Scientist: What is the target?

Colleague: A DUF4177 domain-containing protein from Prevotellaceae, possibly just one domain of it. The binder is an antibody Fv.

Scientist: The target sequence is: MWGIYYKVNGKGQYKNYMDGTYTEMKKASDELIARATAKGFKMIRRAQGTGGVNLTYSDGKTRVEIVYVENERDREWLAFFDKCQAEREAKAA

The starting design is: VH: EVQLVESGGGLVQPGGSLRLSCAASGFTFSSYDMHWVRQAPGKGLEWVSAISSSGSYTYYADSVKGRFTISRDNSKNTLYLQMNSLRAEDTAVYYCARPGYDYENYYGGLDVWGQGTLVTVSS VL: DIQMTQSPSSLSASVGDRVTITCQASQDTIAGLNWYQQKPGKAPKLLIYDTSTLHTGVPSRFSGSGSGTDFTFTISSLQPEDIATYYCQQNLGSRYTFGQGTKVEIK

This is the structural model for those sequences.
């Protein structure tokens, strides 16, 4: 079972976009990426590991993270990606 | 120096059991997911199992599910693979491996490997 | 599970030749792809992660590209030390899947 989560500009908590089978997740992912691409967003980062993937898109002003997790690991991976973003922000400061 | 060292391989009869260990050094073991990958003689690589950094989540290839148990002891920097109900097709060199992480990105490629330990399952 | 099919299973080339290996996934990997080199009697060595990023210390003659289900690994000018078996590997979700390998030899 797959989940897609998202976050805009690193603010708040990840929001659930959908839960479903791989096929349902892939269809939802393609639609989401197509909408982002049509609005001028481009992938700027891909972070990946055992059970979780974070695709980060940006148009230069707005940053959207799209996170793909197997449901049994979603809390661990969401926390991990928040830690990575906090570390990136600390370095840029 | 980052190192992984496997041990515990050997000759075992079908239906037998064996426990592999992987000693980690040179990095913060508790911060990394860990993997087992095997390679039968003359064959390709086959992923076997993974365990999350905390040990809370475990994953198995279908070929070993129900027979193998991955575990870790973060206080001893050691990864384990308990192999039960061994079959001839489990004969392989077993590697432990660590996925890559830098301070900016976790990248899922296995960037550190042990030397491997041979498990032979034969009558 | 996502299955990975490499082509060719083996090849023979001369020193200085451009070598190309392809890898096809049964489904979109989303996560990109990794490439490994394995010499006889040795553990695999990570060459490329995230489809195209060279791992630290890997010579620039190695490269990777692709997206979705179709990926390519290239050695721009084959060297004698590049004799090895090469594997692609995907890591979407909790399960890693390797291609069957491509053995590269000098003719």
């Amino acid at each position: 079972m797959w989940g897609i989560y998202y976050k805009v500009n690193g603010k708040g908590q990840y929001k659930n976009y959908m839960d479903g089978t791989y096929t349902e997740m892939k269809k939802a992912s393609d639609e989401l990426i197509a909408r982002a691409t049509a609005k001028g967003f481009k992938m700027i980062r891909r972070a990946q590991g055992t059970g979780g993937v974070n695709l980060t898109y940006s148009d230069g002003k707005t940053r959207v993270e799209i996170v793909y997790v197997e449901n049994e690991r979603d809390r661990e991976w969401l926390a991990f990606f928040d830690k990575c973003q906090a570390e990136r922000e600390a370095k840029a400061a | 120096e980052v190192q992984l060292v496997e041990s515990g391989g050997g000759l075992v009869q079908p239906g037998g059991s064996l426990r592999l260990s992987c000693a980690a050094s040179g990095f913060t073991f508790s911060s990394y997911d860990m993997h087992w990958v095997r390679q039968a003689p003359g064959k390709g690589l086959e992923w076997v199992s993974a365990i999350s950094s905390s040990g809370s989540y475990t994953y198995y290839a279908d070929s070993v599910k129900g027979r193998f148990t991955i575990s870790r002891d973060n206080s001893k920097n050691t990864l384990y693979l308990q192999m039960n109900s061994l079959r001839a097709e489990d004969t392989a060199v077993y590697y432990c491996a660590r996925p890559g992480y830098d301070y900016e990105n976790y990248y899922g490629g296995l960037d550190v490997w042990g030397q491997g330990t041979l498990v032979t399952v034969s009558s | 599970d996502i299955q990975m099919t490499q082509s060719p299973s083996s090849l023979s080339a001369s020193v200085g030749d451009r070598v190309t290996i392809t890898c096809q996934a049964s489904q979109d990997t989303i996560a990109g792809l990794n490439w490994y080199q394995q010499k006889p009697g040795k553990a695999p060595k990570l060459l490329i992660y995230d489809t195209s990023t060279l791992h630290t210390g890997v010579p620039s003659r190695f490269s990777g590209s692709g997206s979705g289900t179709d990926f390519t690994f290239t050695i721009s000018s084959l060297q004698p030390e590049d004799i090895a078996t090469y594997y692609c590997q995907q890591n979407l979700g909790s399960r890693y899947t390797f291609g069957q390998g491509t053995k590269v030899e000098i003719k």

Where does it sit?

Colleague: Over the target's Gln48 strand and Thr50 loop, between helices bearing Tyr22 and Phe80. Numbering is sequential along each chain, and residues not marked VH or VL are the target's. All structures and binding changes here are computed, with no measurement to confirm them.

Scientist: How would the binder fare with VH Y106M?

Colleague: Likely on par with the start, which remains the current lead. In CDR-H3, methionine gives up the ring's packing on Gln48, Gly49 and Trp77. It keeps the Phe80 contact and the backbone hydrogen bond to Gln48, which may be what matters.

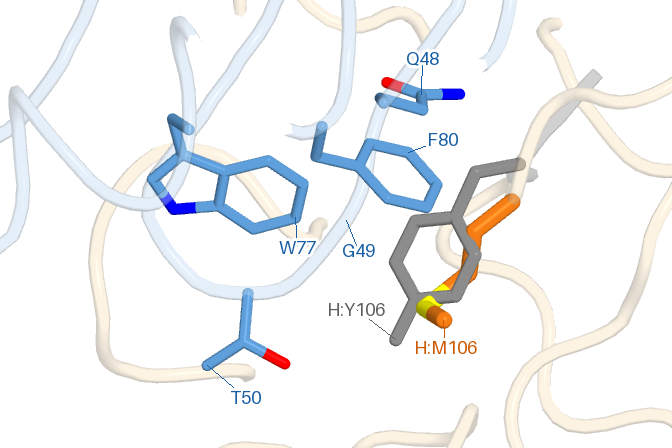
VH Y106M near Gln48, Trp77 and Phe80, with the old side chain gray, the new one orange and target residues blue. These views use one predicted model apiece and draw its polar contacts as dashes; some don't hold up in repeat predictions, and the text doesn't count them.

Scientist: Does VL D28E gain or lose affinity?

Colleague: Neither, by prediction. Both acids at this CDR-L1 position form a salt bridge with Lys26 and a backbone hydrogen bond to Tyr22, and both lie near the like-charged Asp30.

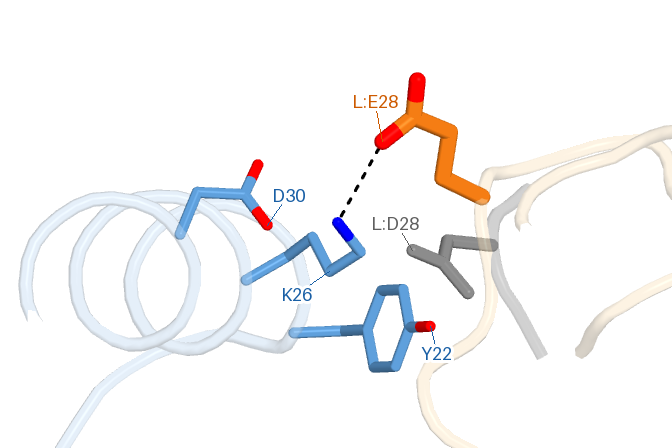
VL D28E with Tyr22, Lys26 and Asp30.

Scientist: Which way does affinity move with VL L92V?

Colleague: It is expected to stay put. The smaller hydrophobic side chain in CDR-L3 still rests against Trp2.

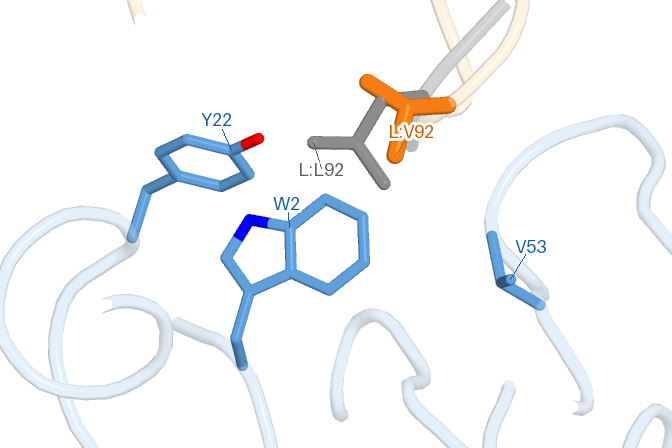
VL L92V with Trp2, Tyr22 and Val53.

Scientist: Does binding go down after VH Y103F?

Colleague: No, predicted binding stays level. Either ring in CDR-H3 lies against Lys91, so the hydroxyl seems dispensable, even though VH Tyr101 loses its hydrogen bond to Glu87.

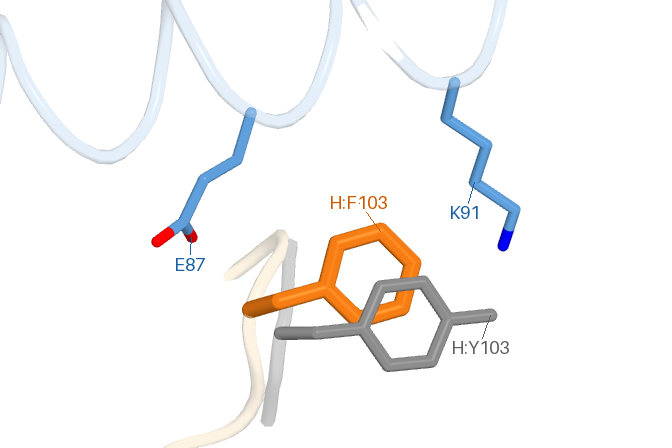
VH Y103F with Glu87 and Lys91.

Scientist: Does VL L92V+Y96F strengthen the hold?

Colleague: No, modelled binding barely changes, so the start still leads. VL Val92 contacts Tyr22 instead of Trp2, and VL Phe96 settles against Thr50, which the tyrosine only grazed. Lost CDR-L1 contacts with Tyr22 and Met25 may offset that.

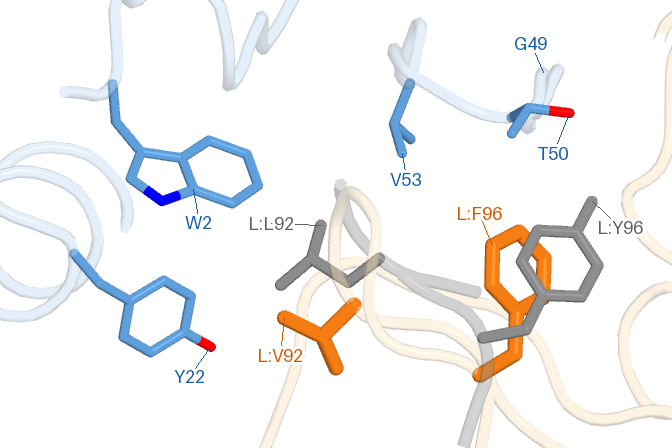
VL L92V+Y96F with Trp2, Tyr22 and Thr50.

Scientist: How would VH Y57K+Y103D fare?

Colleague: Likely better, and it becomes the current lead. In CDR-H2, VH Lys57 trades the tyrosine's contacts with Glu72, Arg73 and Glu76 for a salt bridge with Asp74. VH Asp103 replaces ring packing on Lys91 with a backbone hydrogen bond. Both charges complement their surroundings, but this variant cannot separate their contributions.

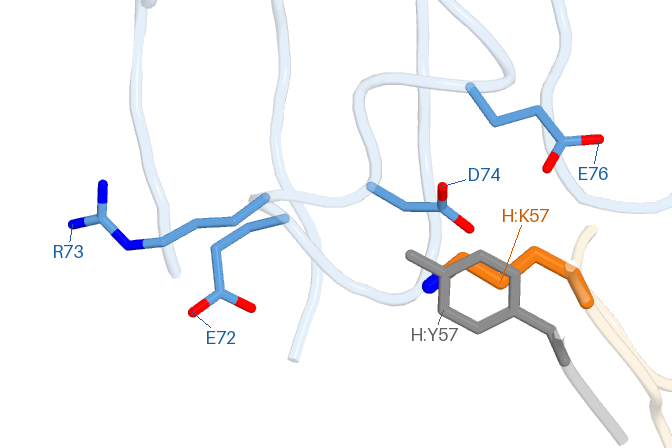
VH Y57K with Glu72, Arg73, Asp74 and Glu76.

Scientist: Is VL G93N a gain or a loss?

Colleague: A predicted gain, and it joins the current lead. Glycine hardly reaches the target from this CDR-L3 position. Asparagine fits against Trp2, Gly51 and Gly52 and hydrogen-bonds to the Tyr68 backbone, apparently filling unused space.

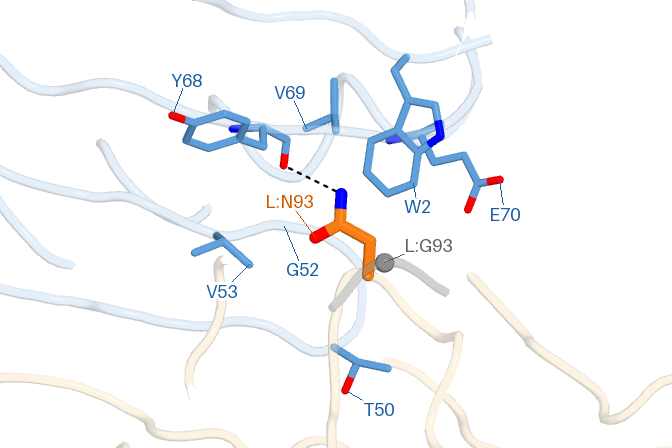
VL G93N with Trp2, Gly52 and Tyr68.

Scientist: Where does VL N93Y take affinity?

Colleague: Downward in the prediction, so asparagine stays. Tyrosine extends the packing to Val53, Tyr68 and Glu70 but loses the bond to the Tyr68 backbone. A compact polar group seems to suit this spot better than bulk.

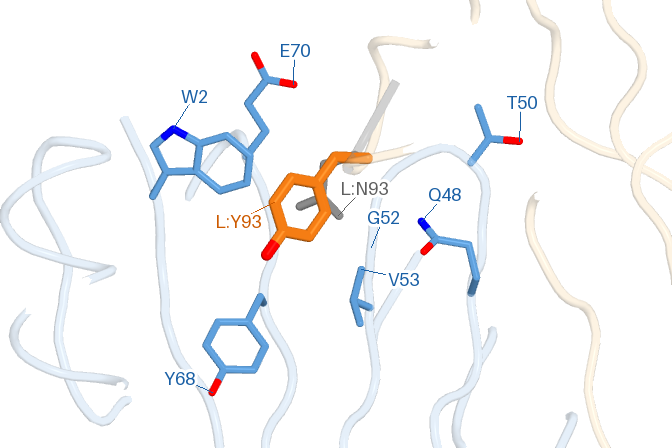
VL N93Y with Trp2, Val53, Tyr68 and Glu70.

Scientist: Does binding drop with VL A31S?

Colleague: Yes, the predicted drop is large. The CDR-L1 alanine sits against Val53, whereas serine loses that contact and only brushes Arg46 and Gln48. A hydroxyl may be unwelcome beside that nonpolar side chain.

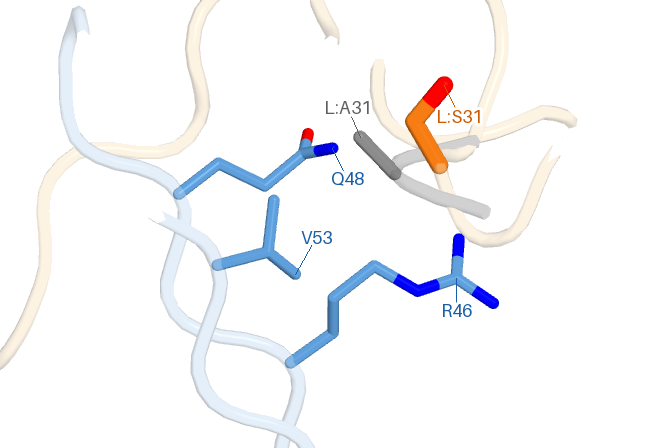
VL A31S with Arg46, Gln48 and Val53.

Scientist: Does VH A50Q strengthen binding?

Colleague: No, it is predicted to be far weaker. Glutamine in CDR-H2 packs and hydrogen-bonds with Thr50, which alanine scarcely meets. However, VH Asp33 loses its packing there, and VH Ser52 and VH Tyr59 lose interactions with Trp77. That suggests crowding.

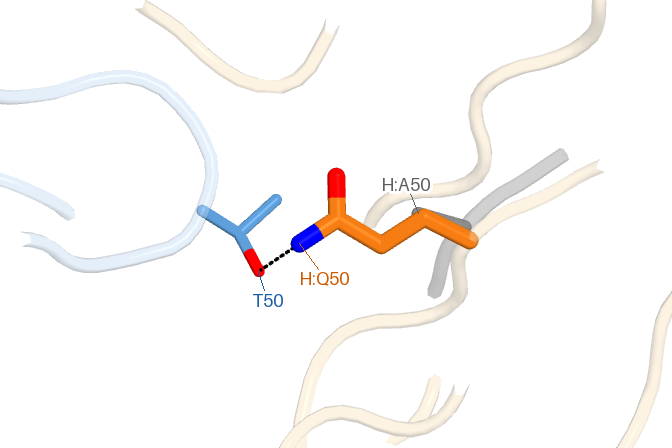
VH A50Q with Thr50.

Scientist: How would VH K57Y compare with the current lead?

Colleague: Likely far worse. In this comparison lysine lies against Glu76, while the restored tyrosine touches Arg73 and Glu76 with no positive charge. VH Asp103 and VL Asn93 also lose hydrogen bonds. The reversal supports a role for lysine beside this acidic patch.

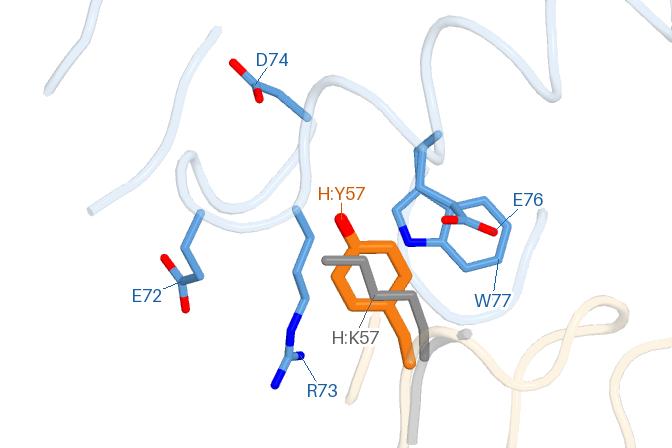
VH K57Y with Arg73, Asp74 and Glu76.

Scientist: Does VL G32R gain or lose affinity?

Colleague: It loses heavily in the prediction. The CDR-L1 glycine is barely in contact with Arg46, and arginine presses a like charge against it. Repulsion and bulk are plausible causes, and VL Ala31 also slips off Val53.

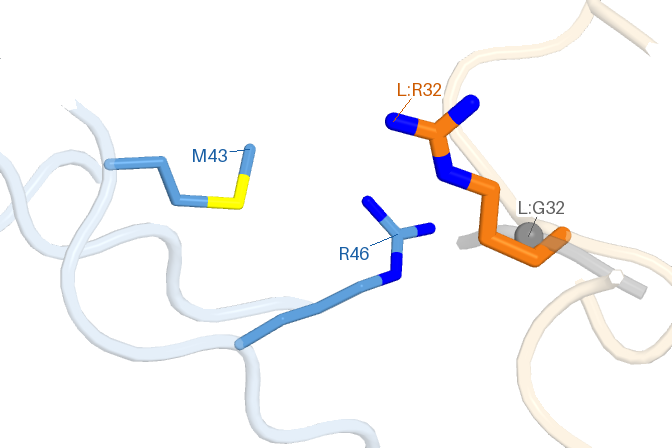
VL G32R with Met43 and Arg46.

Scientist: Which way does VH K57G+VL L92K move affinity?

Colleague: Sharply downward, by prediction, though the complex is too uncertain to describe new contacts. The pair removes the lysine beside Glu76 and puts a charge where leucine met Trp2. Either or both could be responsible.

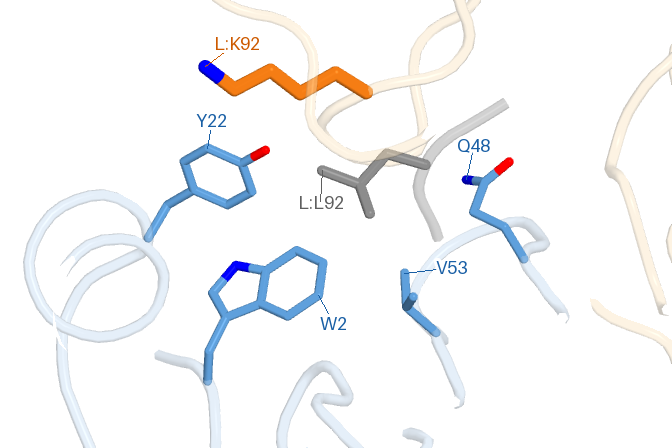
VL L92K with Trp2, Tyr22, Gln48 and Val53.

Scientist: Does binding fall after VH Y59Q?

Colleague: Yes, predicted binding falls steeply, again without a reliable placement. The CDR-H2 tyrosine lies against Thr50 and Trp77 and hydrogen-bonds to the latter. Glutamine presumably cannot replace that broad aromatic surface.

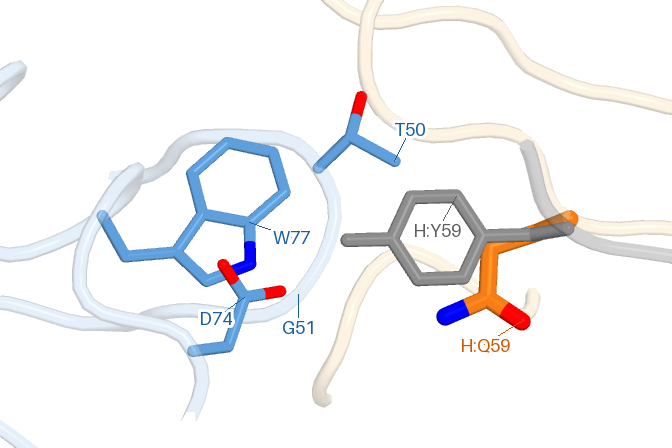
VH Y59Q with Thr50 and Trp77.

Scientist: Does VL Y96W strengthen the hold?

Colleague: Yes, modelled binding improves, and this becomes the current lead. Tryptophan keeps the CDR-L3 packing on Thr50 and adds a hydrogen bond to its backbone, plausibly through the indole NH. That seems to outweigh VL Ser94 losing its backbone bond to Thr50.

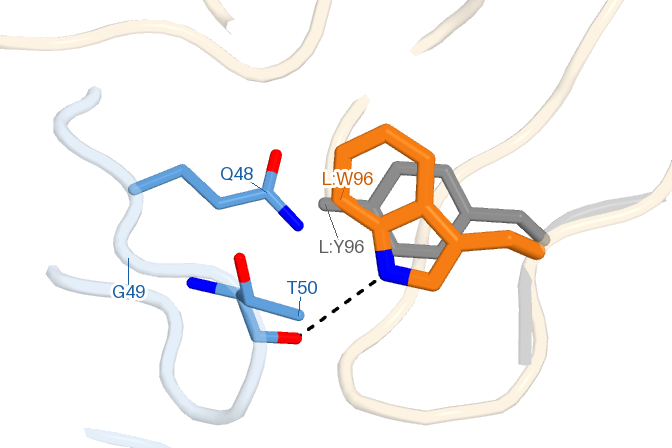
VL Y96W with Gln48, Gly49 and Thr50.

Scientist: How would VL L92V fare on this background?

Colleague: Likely far worse, although it was neutral in the starting design. Valine touches Tyr22 as well as Trp2, but VL Asn91 loses a backbone bond to Gln48 and CDR-L1 contacts rearrange. With gains alongside losses, the contacts don't fully explain the drop. Tolerance evidently depends on the rest of the design.

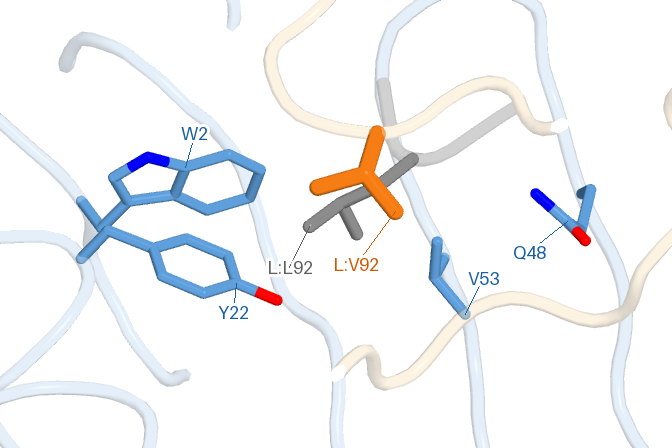
VL L92V with Trp2, Tyr22, Gln48 and Val53.

Scientist: Is VL D28Y a gain or a loss?

Colleague: A predicted loss. Tyrosine keeps the Tyr22 backbone bond and Lys26 packing but forfeits the salt bridge. Since glutamate was tolerated earlier, negative charge seems useful here despite nearby Asp30.

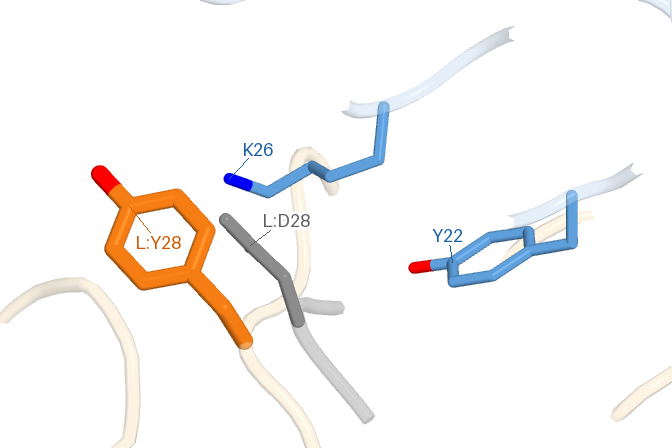
VL D28Y with Tyr22 and Lys26.

Scientist: Where does VH D103E+VL A31W take affinity?

Colleague: Far downward in the prediction. VH Glu103 reaches Lys91, which aspartate only skims in this model. VL Trp31 adds packing on Trp2 and Gln48 and keeps Val53, but loses alanine's backbone bond to Arg46. Its bulk may be the trouble, though neither mutation is isolated.

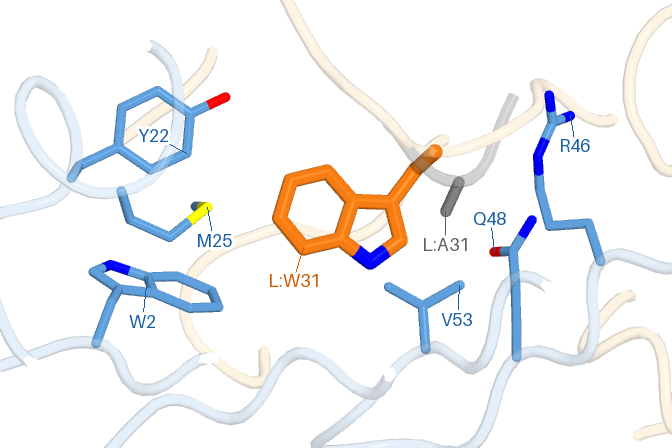
VL A31W with Trp2, Arg46, Gln48 and Val53.

Scientist: Which design is best overall?

Colleague: The one carrying VH Y57K+Y103D and VL G93N+Y96W. It is predicted to bind far better than the start, with a confidently modelled interface.

Its sequence is: VH: EVQLVESGGGLVQPGGSLRLSCAASGFTFSSYDMHWVRQAPGKGLEWVSAISSSGSKTYYADSVKGRFTISRDNSKNTLYLQMNSLRAEDTAVYYCARPGYDDENYYGGLDVWGQGTLVTVSS VL: DIQMTQSPSSLSASVGDRVTITCQASQDTIAGLNWYQQKPGKAPKLLIYDTSTLHTGVPSRFSGSGSGTDFTFTISSLQPEDIATYYCQQNLNSRWTFGQGTKVEIK

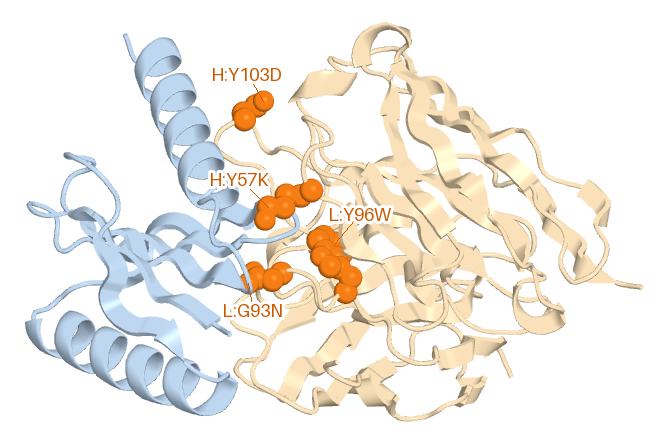
The final complex, with the target pale blue, the binder pale orange and side chains that differ from the start as orange spheres.

Scientist: What does this target want from a binder?

Colleague: The predictions favor surrounding Thr50 with VH Asp33, VH His35, VH Tyr59 and VL Trp96, while keeping VH Ala50 small. The neighboring strand offers backbone hydrogen bonds, at Gln48 to VH Tyr106 and VL Asn91, and at Arg46 to VL Ala31.

They also favor matched charges: VH Lys57 by Asp74 and Glu76, an acid at VL 28 by Lys26, and VL Asp50 by Arg46. VH Asp103 is retained, though its own contribution is unproven. Near Trp2, the preference is for hydrophobic VL Leu92 and compact, polar VL Asn93, with nonpolar VL Ala31 against Val53.

They argue against positive charge facing Arg46, bulky side chains at VH 50 or VL 93, serine at VL 31 and losing the ring at VH 59. Extra contacts alone are a poor guide, since several variants add them and are still predicted to bind worse.